# Side-chain choices for an antibody against a response regulator receiver domain

A phenylalanine projects from a helix at the centre of this site, with aliphatic side chains around it and more polar loops on either flank. It belongs to the target, a response regulator receiver domain-containing protein from Flavobacteriaceae. The binder is an antibody Fv.

Target sequence: MTPIILVDDQPIANFITKKLLEIEGYKDNVKDYTDALIALELAKSESEAIIFLDLNMPVMSGWDFLEEMKKLGLSHKTIILSSSTSKLDIEKAKQYPCVVEYIVKPLNKIKLSKISPYLKTG

Starting design: VH: QVQLVQSGAEVKKPGASVKVSCKASGYTFTGFPIHWVRQAPGQGLEWMGYIFPGSGNAKYNEKFKGKATMTSDTSASTAYMELSSLRSDDTAVYYCARGGDTSTYLAYWGQGTTVTVSS VL: DIVMTQSPSTLSASVGDRVTITCKASQSVEFFLAWYQQKPGKAPKLLISDASKLQSGVPSRFSGSGSGTEFTLTISSLQPDDFATYFCQQLSYYGMTFGQGTKLEIK

Backbone model:
Amino acid sequence: MTPIILVDDQPIANFITKKLLEIEGYKDNVKDYTDALIALELAKSESEAIIFLDLNMPVMSGWDFLEEMKKLGLSHKTIILSSSTSKLDIEKAKQYPCVVEYIVKPLNKIKLSKISPYLKTG
Amino acid sequence: QVQLVQSGAEVKKPGASVKVSCKASGYTFTGFPIHWVRQAPGQGLEWMGYIFPGSGNAKYNEKFKGKATMTSDTSASTAYMELSSLRSDDTAVYYCARGGDTSTYLAYWGQGTTVTVSS
Amino acid sequence: DIVMTQSPSTLSASVGDRVTITCKASQSVEFFLAWYQQKPGKAPKLLISDASKLQSGVPSRFSGSGSGTEFTLTISSLQPDDFATYFCQQLSYYGMTFGQGTKLEIK
């Protein structure tokens, strides 16, 4: 199973996302992190992963995280999950090939079903 | 067993500040955020925010920004909440709380600290 | 902010009665809702998580139901220990909010 990595400095956000993923059958390999630096270390060690990434985080923003992935040559499929509805942020996200989707919070069953093809390894 | 033990009642004058403590035991203190919840006399519960011990990362309910400051001391396994520029409407019971092992619903509560602000 | 509205504010009932407390959310919270019991001078106690999941040690006469914007706490046969104030609480990506509470009193 391809690991799913949740990166959000808010533990409530990680809890909600993890529970929604459990409903879709992904509970066995979901790891959540409130520290983006620790999440990045995990991403470096994985040959393949799916990342849910918040943008507004202290110390290392979601944008900083994406820049580090680019420097490291990591191409893990990344889903931005953010409260930002800014057109500038949505357009900026398109500059990162690893970003496969931009989801405005809250995540729900409907939004999750739209990205379920990315959560499968086939 | 998880325990949260809070400091004793405080009586303060308007304009003063107060710092409430919440000592944690029975678990890894840095592994879980500490939430703060307020209850004014005869009123309901208000979530004030949380702090992640160690990193110091905190999220505040917008209502309490500038009023409340949350900190922690990991060597003492203790979280703190300081209220500044006290007013009479800050009179309340203040609880610290922790989520469950696998959820963020507030499963563990301190006994509460009564803060009374009167001239 | 998600506003949680409880009804009724006060409920008078007798031992043995079936009672129902309702909680409405200003927008969908899916199933991310909890119920708490609070007795005078005590901290709240978590009864139900995820709308319907009964917490360990909570009597089976308590049950929760609902999803989206409307939720119900039911006590099937009221006992003397159940006279308390009950709060619902939502979780969202932006934090927590509580309902204003329902005081359950002896008739």

Binder residues are marked HC for the heavy chain or LC for the light chain, and numbering runs sequentially along each chain. All structures here are computed, as is every verdict on whether a substitution helps, harms or maintains binding; nothing is measured.

Each round makes one substitution in the reference, meaning the best design so far, and compares the result with it. The starting design is the first reference.

## The central helix and its surroundings

Q: Round 1 changes LC Leu91 to Lys in CDR-L3. How does the variant compare?

A: It is far less likely to bind, by the model, and the leucine stays. LC Leu91 rests against target Phe15, a natural pairing of nonpolar groups. The lysine variant yields no reliable pose, so its contacts are unknown. A plausible cause is the cost of burying a charge against a hydrophobic surface.

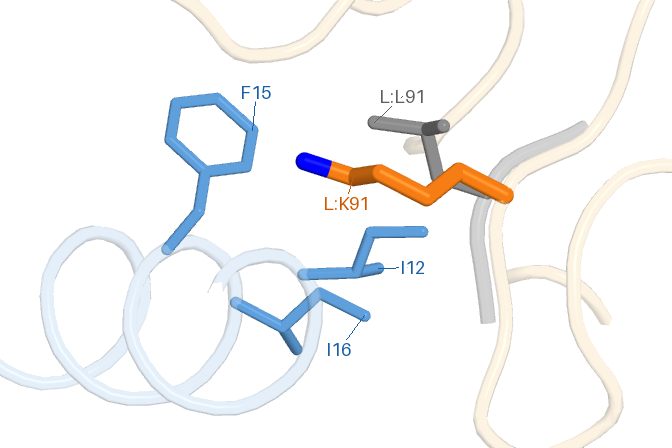
LC Leu91 to Lys, laid onto the earlier design's pose, with the old side chain in gray, the new one in orange and target Ile12, Phe15 and Ile16 in blue. Dashes in these pictures mark polar contacts in a single prediction; the text goes by what most predictions agree on, which may be fewer bonds.

Q: What follows in round 2 from changing HC Ser55 to Arg in CDR-H2?

A: The modelled interface improves, and this variant becomes the reference. The serine makes no lasting contact, whereas the arginine hydrogen-bonds to target Thr34. HC Asn57 also gains a hydrogen bond to the backbone of target Asp9. The longer polar side chain seems to span a gap that serine cannot.

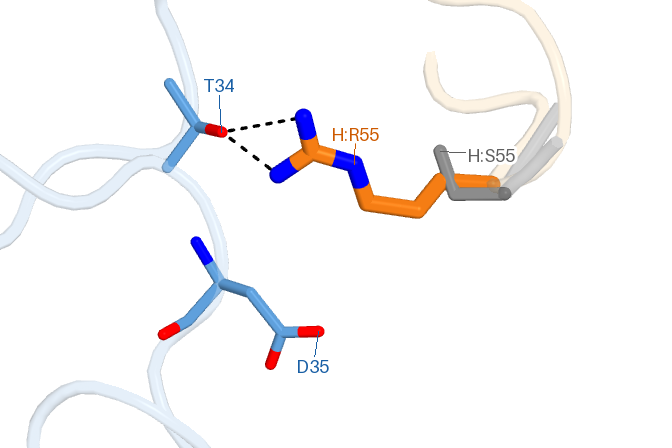
HC Ser55 to Arg, shown with target Thr34 and Asp35.

Q: Round 3 takes LC Asp50 to Trp in CDR-L2. What is the effect?

A: The substitution is predicted to be severely damaging and is dropped. The aspartate forms a salt bridge with target Lys19. Tryptophan instead lies against target Phe15, Lys19 and Ile23, while LC Phe31 loses its contact with that lysine. The bulky ring may crowd its neighbours as well as removing a polar partner for the charge.

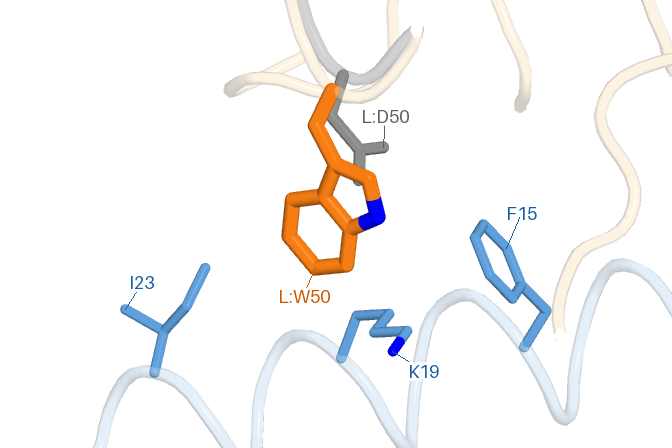
LC Asp50 to Trp, shown with target Phe15, Lys19 and Ile23.

## CDR-L1 and CDR-H2

Q: How does LC Phe31 to Val, in CDR-L1, fare in round 4?

A: It is predicted to be tolerated, with no gain, so the reference stands. The phenylalanine leans on target Lys19 and Ile23, while valine only grazes Ile23. HC Asn57 and LC Tyr94 lose hydrogen bonds to the target backbone, and LC Tyr93 parts from target Leu81. The contacts do not explain why these losses cost so little.

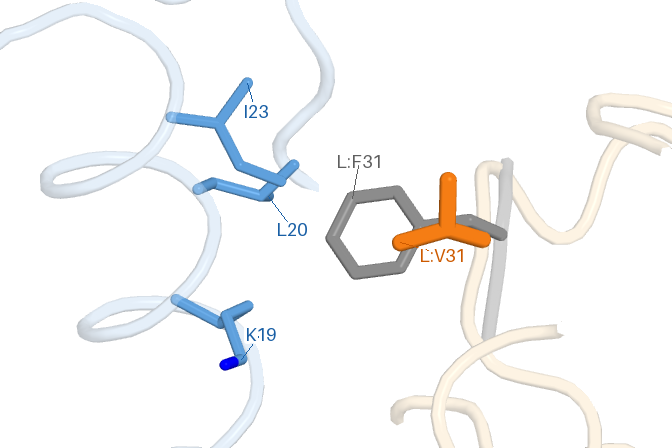
LC Phe31 to Val, beside target Lys19, Leu20 and Ile23.

Q: Round 5 changes the adjacent LC Glu30 to Ser. Does the ranking move?

A: The two designs are about level by the score, and the glutamate remains. It only brushes target Leu20, Asn108 and Lys109, so there is probably little to lose when serine makes no stable contact. Elsewhere, HC Thr104 picks up target Pro11 and LC Tyr93 loses target Leu81.

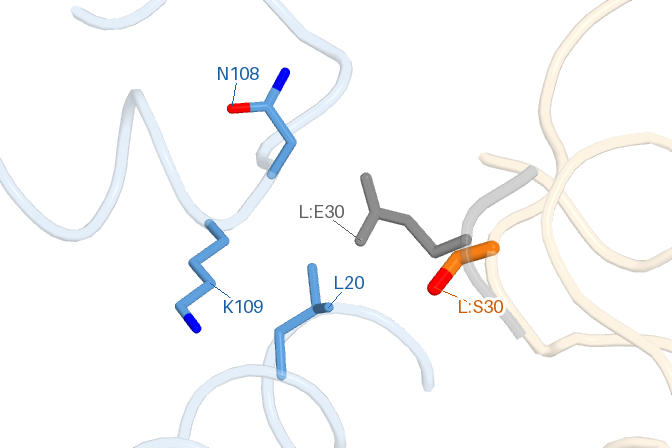
LC Glu30 to Ser, with target Leu20, Asn108 and Lys109.

Q: In round 6, what comes of changing HC Arg55 to Trp?

A: The modelled interface deteriorates, so arginine is retained. The hydrogen bond to target Thr34 gives way to packing against target Asp35 and Pro58, and LC Tyr94 loses its hydrogen bond to the backbone of target Lys105. A large aromatic ring appears to suit this polar edge less well than a flexible hydrogen-bonding group.

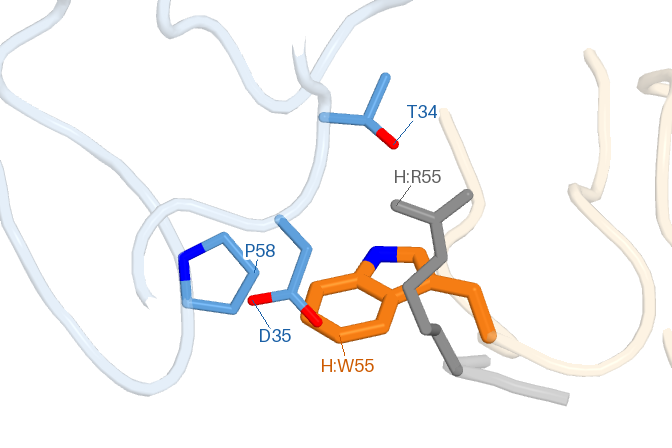
HC Arg55 to Trp, with target Thr34, Asp35 and Pro58.

Q: Round 7 turns LC Phe32 to Gly in CDR-L1. Where does that leave the design?

A: It is far inferior by the score and is set aside. The phenylalanine nestles among target Phe15, Ile16, Lys19 and Leu20, while glycine holds no contact. LC Glu30 now meets target Leu20, and LC Phe31 meets target Phe15 and Ile16, but these neighbours evidently cannot replace the missing ring.

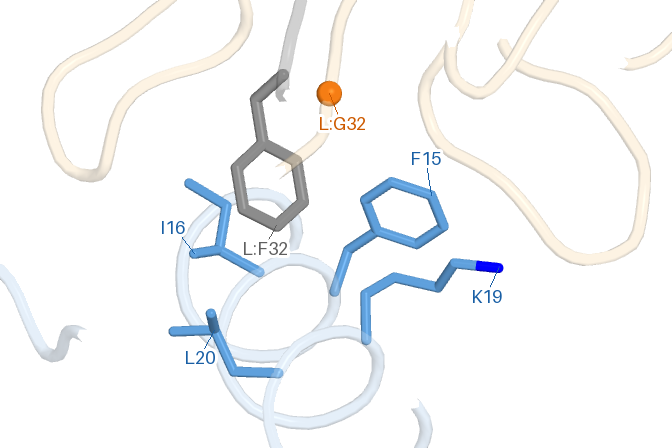
LC Phe32 to Gly, shown with target Phe15, Ile16, Lys19 and Leu20.

## The target's loops

Q: What does HC Gly54 to Lys, in CDR-H2, do in round 8?

A: It is predicted to be advantageous and joins HC Arg55 in the reference. The glycine has no regular partner, and the lysine merely skims target Thr34, so the benefit may be indirect. HC Arg55 trades its hydrogen bond to target Thr34 for a salt bridge with target Asp35, and HC Tyr50 and LC Leu91 both gain contact with target Ile12. These gains apparently outweigh losing the HC Asn57 bond to target Asp9 and the LC Tyr93 contact with target Leu81.

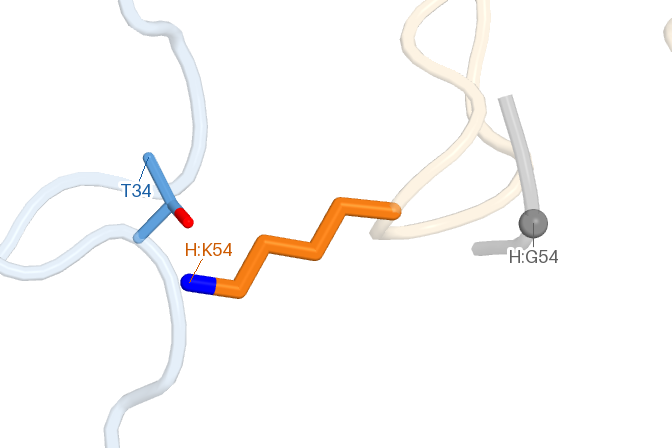
HC Gly54 to Lys near target Thr34, with the old binder laid onto the new pose.

Q: Round 9 changes LC Tyr93 to Glu in CDR-L3. What does the model make of it?

A: Binding is less likely, by the model, and the tyrosine stays. Its ring lies against target Ala13, Ile16, Lys105, Pro106 and Leu107, and it hydrogen-bonds to target Thr17. Glutamate keeps only Lys105 and Pro106, while LC Leu91 loses target Ile16. The smaller, charged group probably fills the largely nonpolar space between helix and loop poorly.

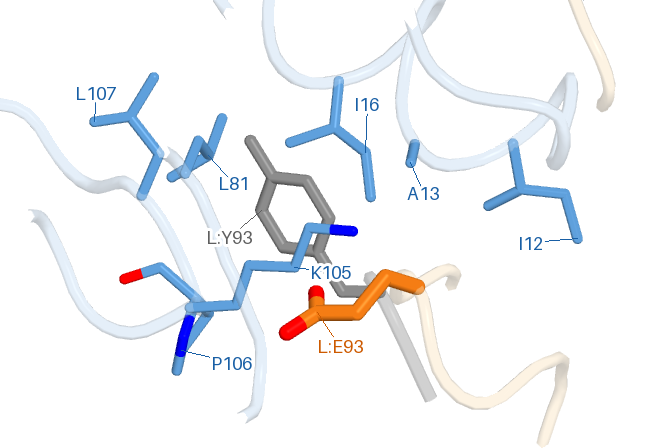
LC Tyr93 to Glu, with target residues including Ala13, Ile16, Lys105, Pro106 and Leu107.

Q: How does round 10, HC Arg55 to Asn, turn out?

A: The modelled interface holds about steady, and the reference keeps arginine. Packing against target Thr34 and Asp35 and the salt bridge with Asp35 are exchanged for a hydrogen bond to the backbone of target Asp9. With HC Lys54 present, one polar interaction can apparently stand in for another.

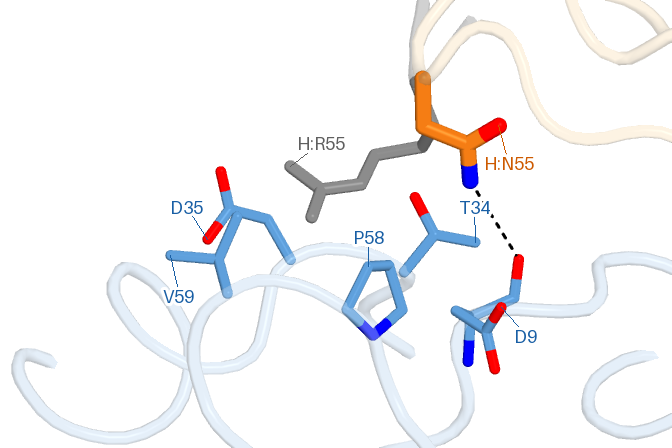
HC Arg55 to Asn, with target Asp9, Thr34, Asp35, Pro58 and Val59.

## Along the helix face

Q: Round 11 takes LC Glu30 to Lys. What happens?

A: The modelled interface deteriorates sharply, and the substitution is discarded. In this reference the glutamate touches target Asn108, whereas lysine settles against target Leu20. That small shift hardly explains the result. Since serine is tolerated here, the likelier problem is the added positive charge, perhaps repelled by nearby target Lys109.

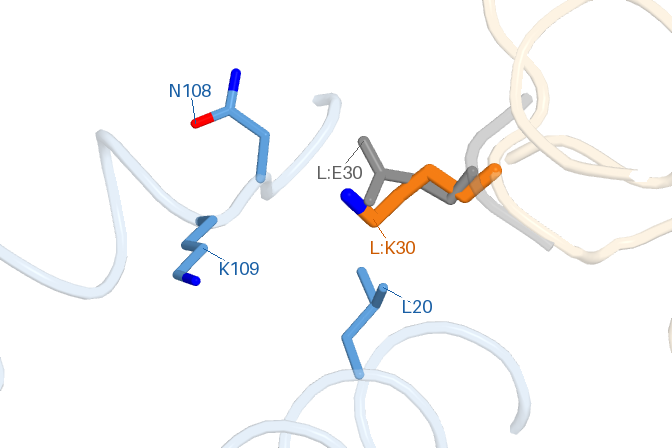
LC Glu30 to Lys, beside target Leu20, Asn108 and Lys109.

Q: What is the verdict on LC Phe32 to Val in round 12?

A: The variant is inferior by the score, so phenylalanine remains. Valine makes only glancing contact with target Phe15, Ile16 and Lys19 and misses Leu20. LC Glu30 shifts from target Asn108 to Leu20, LC Leu91 loses target Ile16, and LC Tyr93 gains target Leu81. Taken with the glycine result, this suggests that the position needs bulk as well as hydrophobicity.

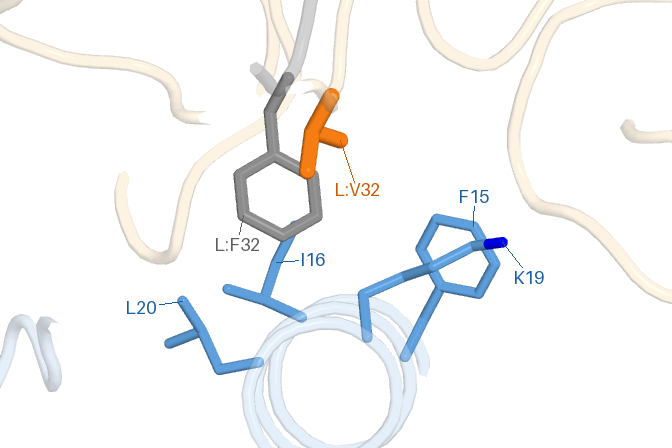
LC Phe32 to Val, with target Phe15, Ile16, Lys19 and Leu20.

Q: Round 13 changes HC Thr104 to Pro in CDR-H3. How does it compare?

A: This design is more likely to bind, by the model, and becomes the reference. Both residues sit against target Ile12 and Phe15, so the contacts alone give no reason. Proline may stiffen the loop in a useful shape, or its nonpolar ring may suit this patch better than threonine's hydroxyl.

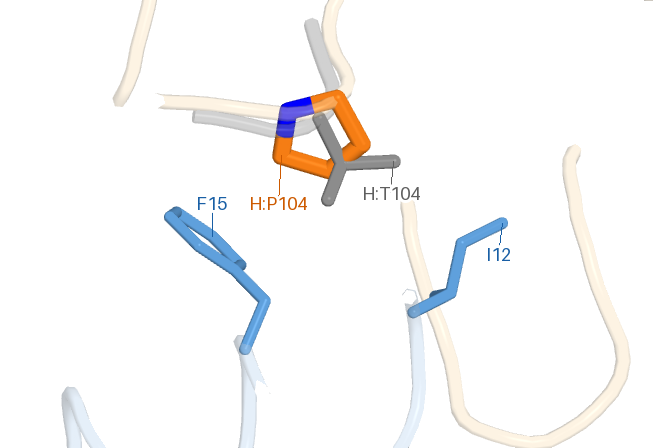
HC Thr104 to Pro, shown with target Ile12 and Phe15.

Q: In round 14, what results from LC Asp50 to Asn?

A: The change is predicted to be roughly neutral and is not carried forward. The salt bridge with target Lys19 disappears, leaving faint contact with that lysine and target Phe15. The charge pair therefore seems dispensable, which points to bulk or lost polarity as the trouble with tryptophan in round 3.

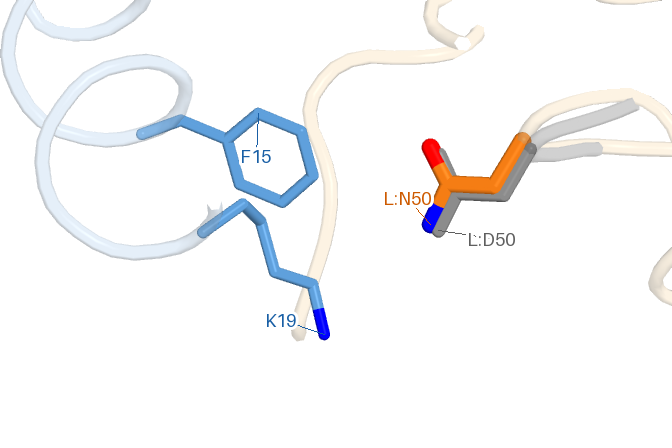
LC Asp50 to Asn, beside target Phe15 and Lys19.

Q: Round 15 takes LC Phe31 to Trp. Where does the variant rank?

A: It is about as likely to bind as the reference, by the model, and phenylalanine stays. Tryptophan keeps the contacts with target Lys19 and Ile23 and adds Leu20. As neither valine nor tryptophan shifts the outcome, the amount of packing here appears to matter little.

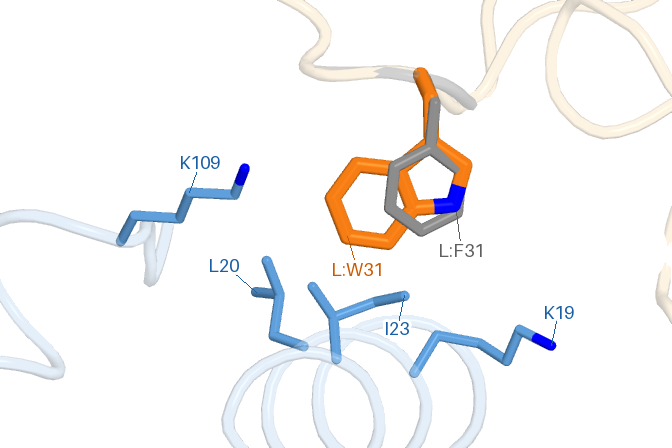
LC Phe31 to Trp, with target Lys19, Leu20, Ile23 and Lys109.

## The flanks of the site

Q: How does the design respond to LC Tyr93 to Trp in round 16?

A: The substitution is predicted to be damaging and is rejected. Tryptophan retains target Lys105 and Pro106 and reaches Ser83, but gives up target Ala13, Ile16, Leu81 and Leu107, along with the hydrogen bond to Thr17. LC Leu91 again loses target Ile16. Aromatic character alone seems insufficient, and tyrosine's shape and hydroxyl probably both contribute.

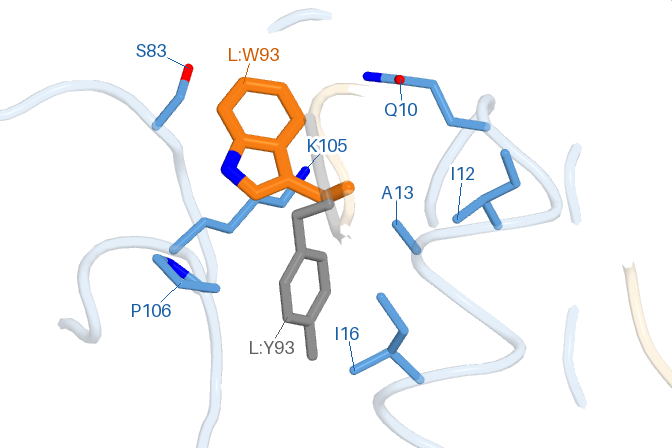
LC Tyr93 to Trp, with target residues including Ala13, Ile16, Ser83, Lys105 and Pro106.

Q: Round 17 changes HC Arg55 to Gln. What is the outcome?

A: Neither design is clearly superior by the score, so arginine is kept. Glutamine gives up the salt bridge with target Asp35 but stays against target Thr34 and hydrogen-bonds to its backbone. As with asparagine, an amide appears able to do the job.

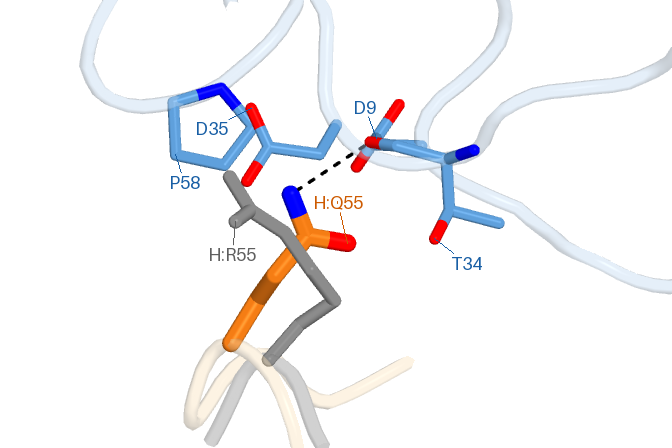
HC Arg55 to Gln, with target Asp9, Thr34, Asp35 and Pro58.

## The interface as a whole

The best design is the reference set in round 13, which combines HC Ser55 to Arg, HC Gly54 to Lys and HC Thr104 to Pro. It is far superior to the start by the score, and its interface is predicted with confidence.

Final design: VH: QVQLVQSGAEVKKPGASVKVSCKASGYTFTGFPIHWVRQAPGQGLEWMGYIFPKRGNAKYNEKFKGKATMTSDTSASTAYMELSSLRSDDTAVYYCARGGDTSPYLAYWGQGTTVTVSS VL: DIVMTQSPSTLSASVGDRVTITCKASQSVEFFLAWYQQKPGKAPKLLISDASKLQSGVPSRFSGSGSGTEFTLTISSLQPDDFATYFCQQLSYYGMTFGQGTKLEIK

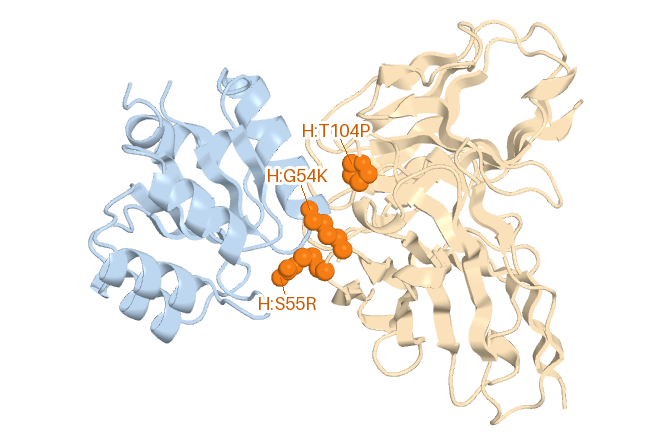
The final complex, with the target in pale blue, the binder in pale orange and the side chains that differ from the start as orange spheres.

The predictions favor a nonpolar cover over target Ile12, Phe15, Ile16 and Leu20. LC Leu91 and the large ring of LC Phe32 carry much of it, and proline is preferred to threonine at HC position 104. Between the helix and the target loop from Lys105 to Leu107, they favor LC Tyr93, which combines broad packing with a hydrogen bond to target Thr17.

Near target Asp9, Thr34 and Asp35, the preference is for polar side chains with enough reach: Arg, Asn or Gln at HC position 55, alongside HC Lys54. There is latitude at LC position 31, which accepts Val, Phe or Trp, and at LC position 50, which accepts Asp or Asn.

The predictions argue against lysine at LC positions 30 and 91, small residues at LC position 32, and glutamate or tryptophan at LC position 93. They also disfavor tryptophan at LC position 50 and HC position 55, where new packing does not make up for replacing a well-placed polar group.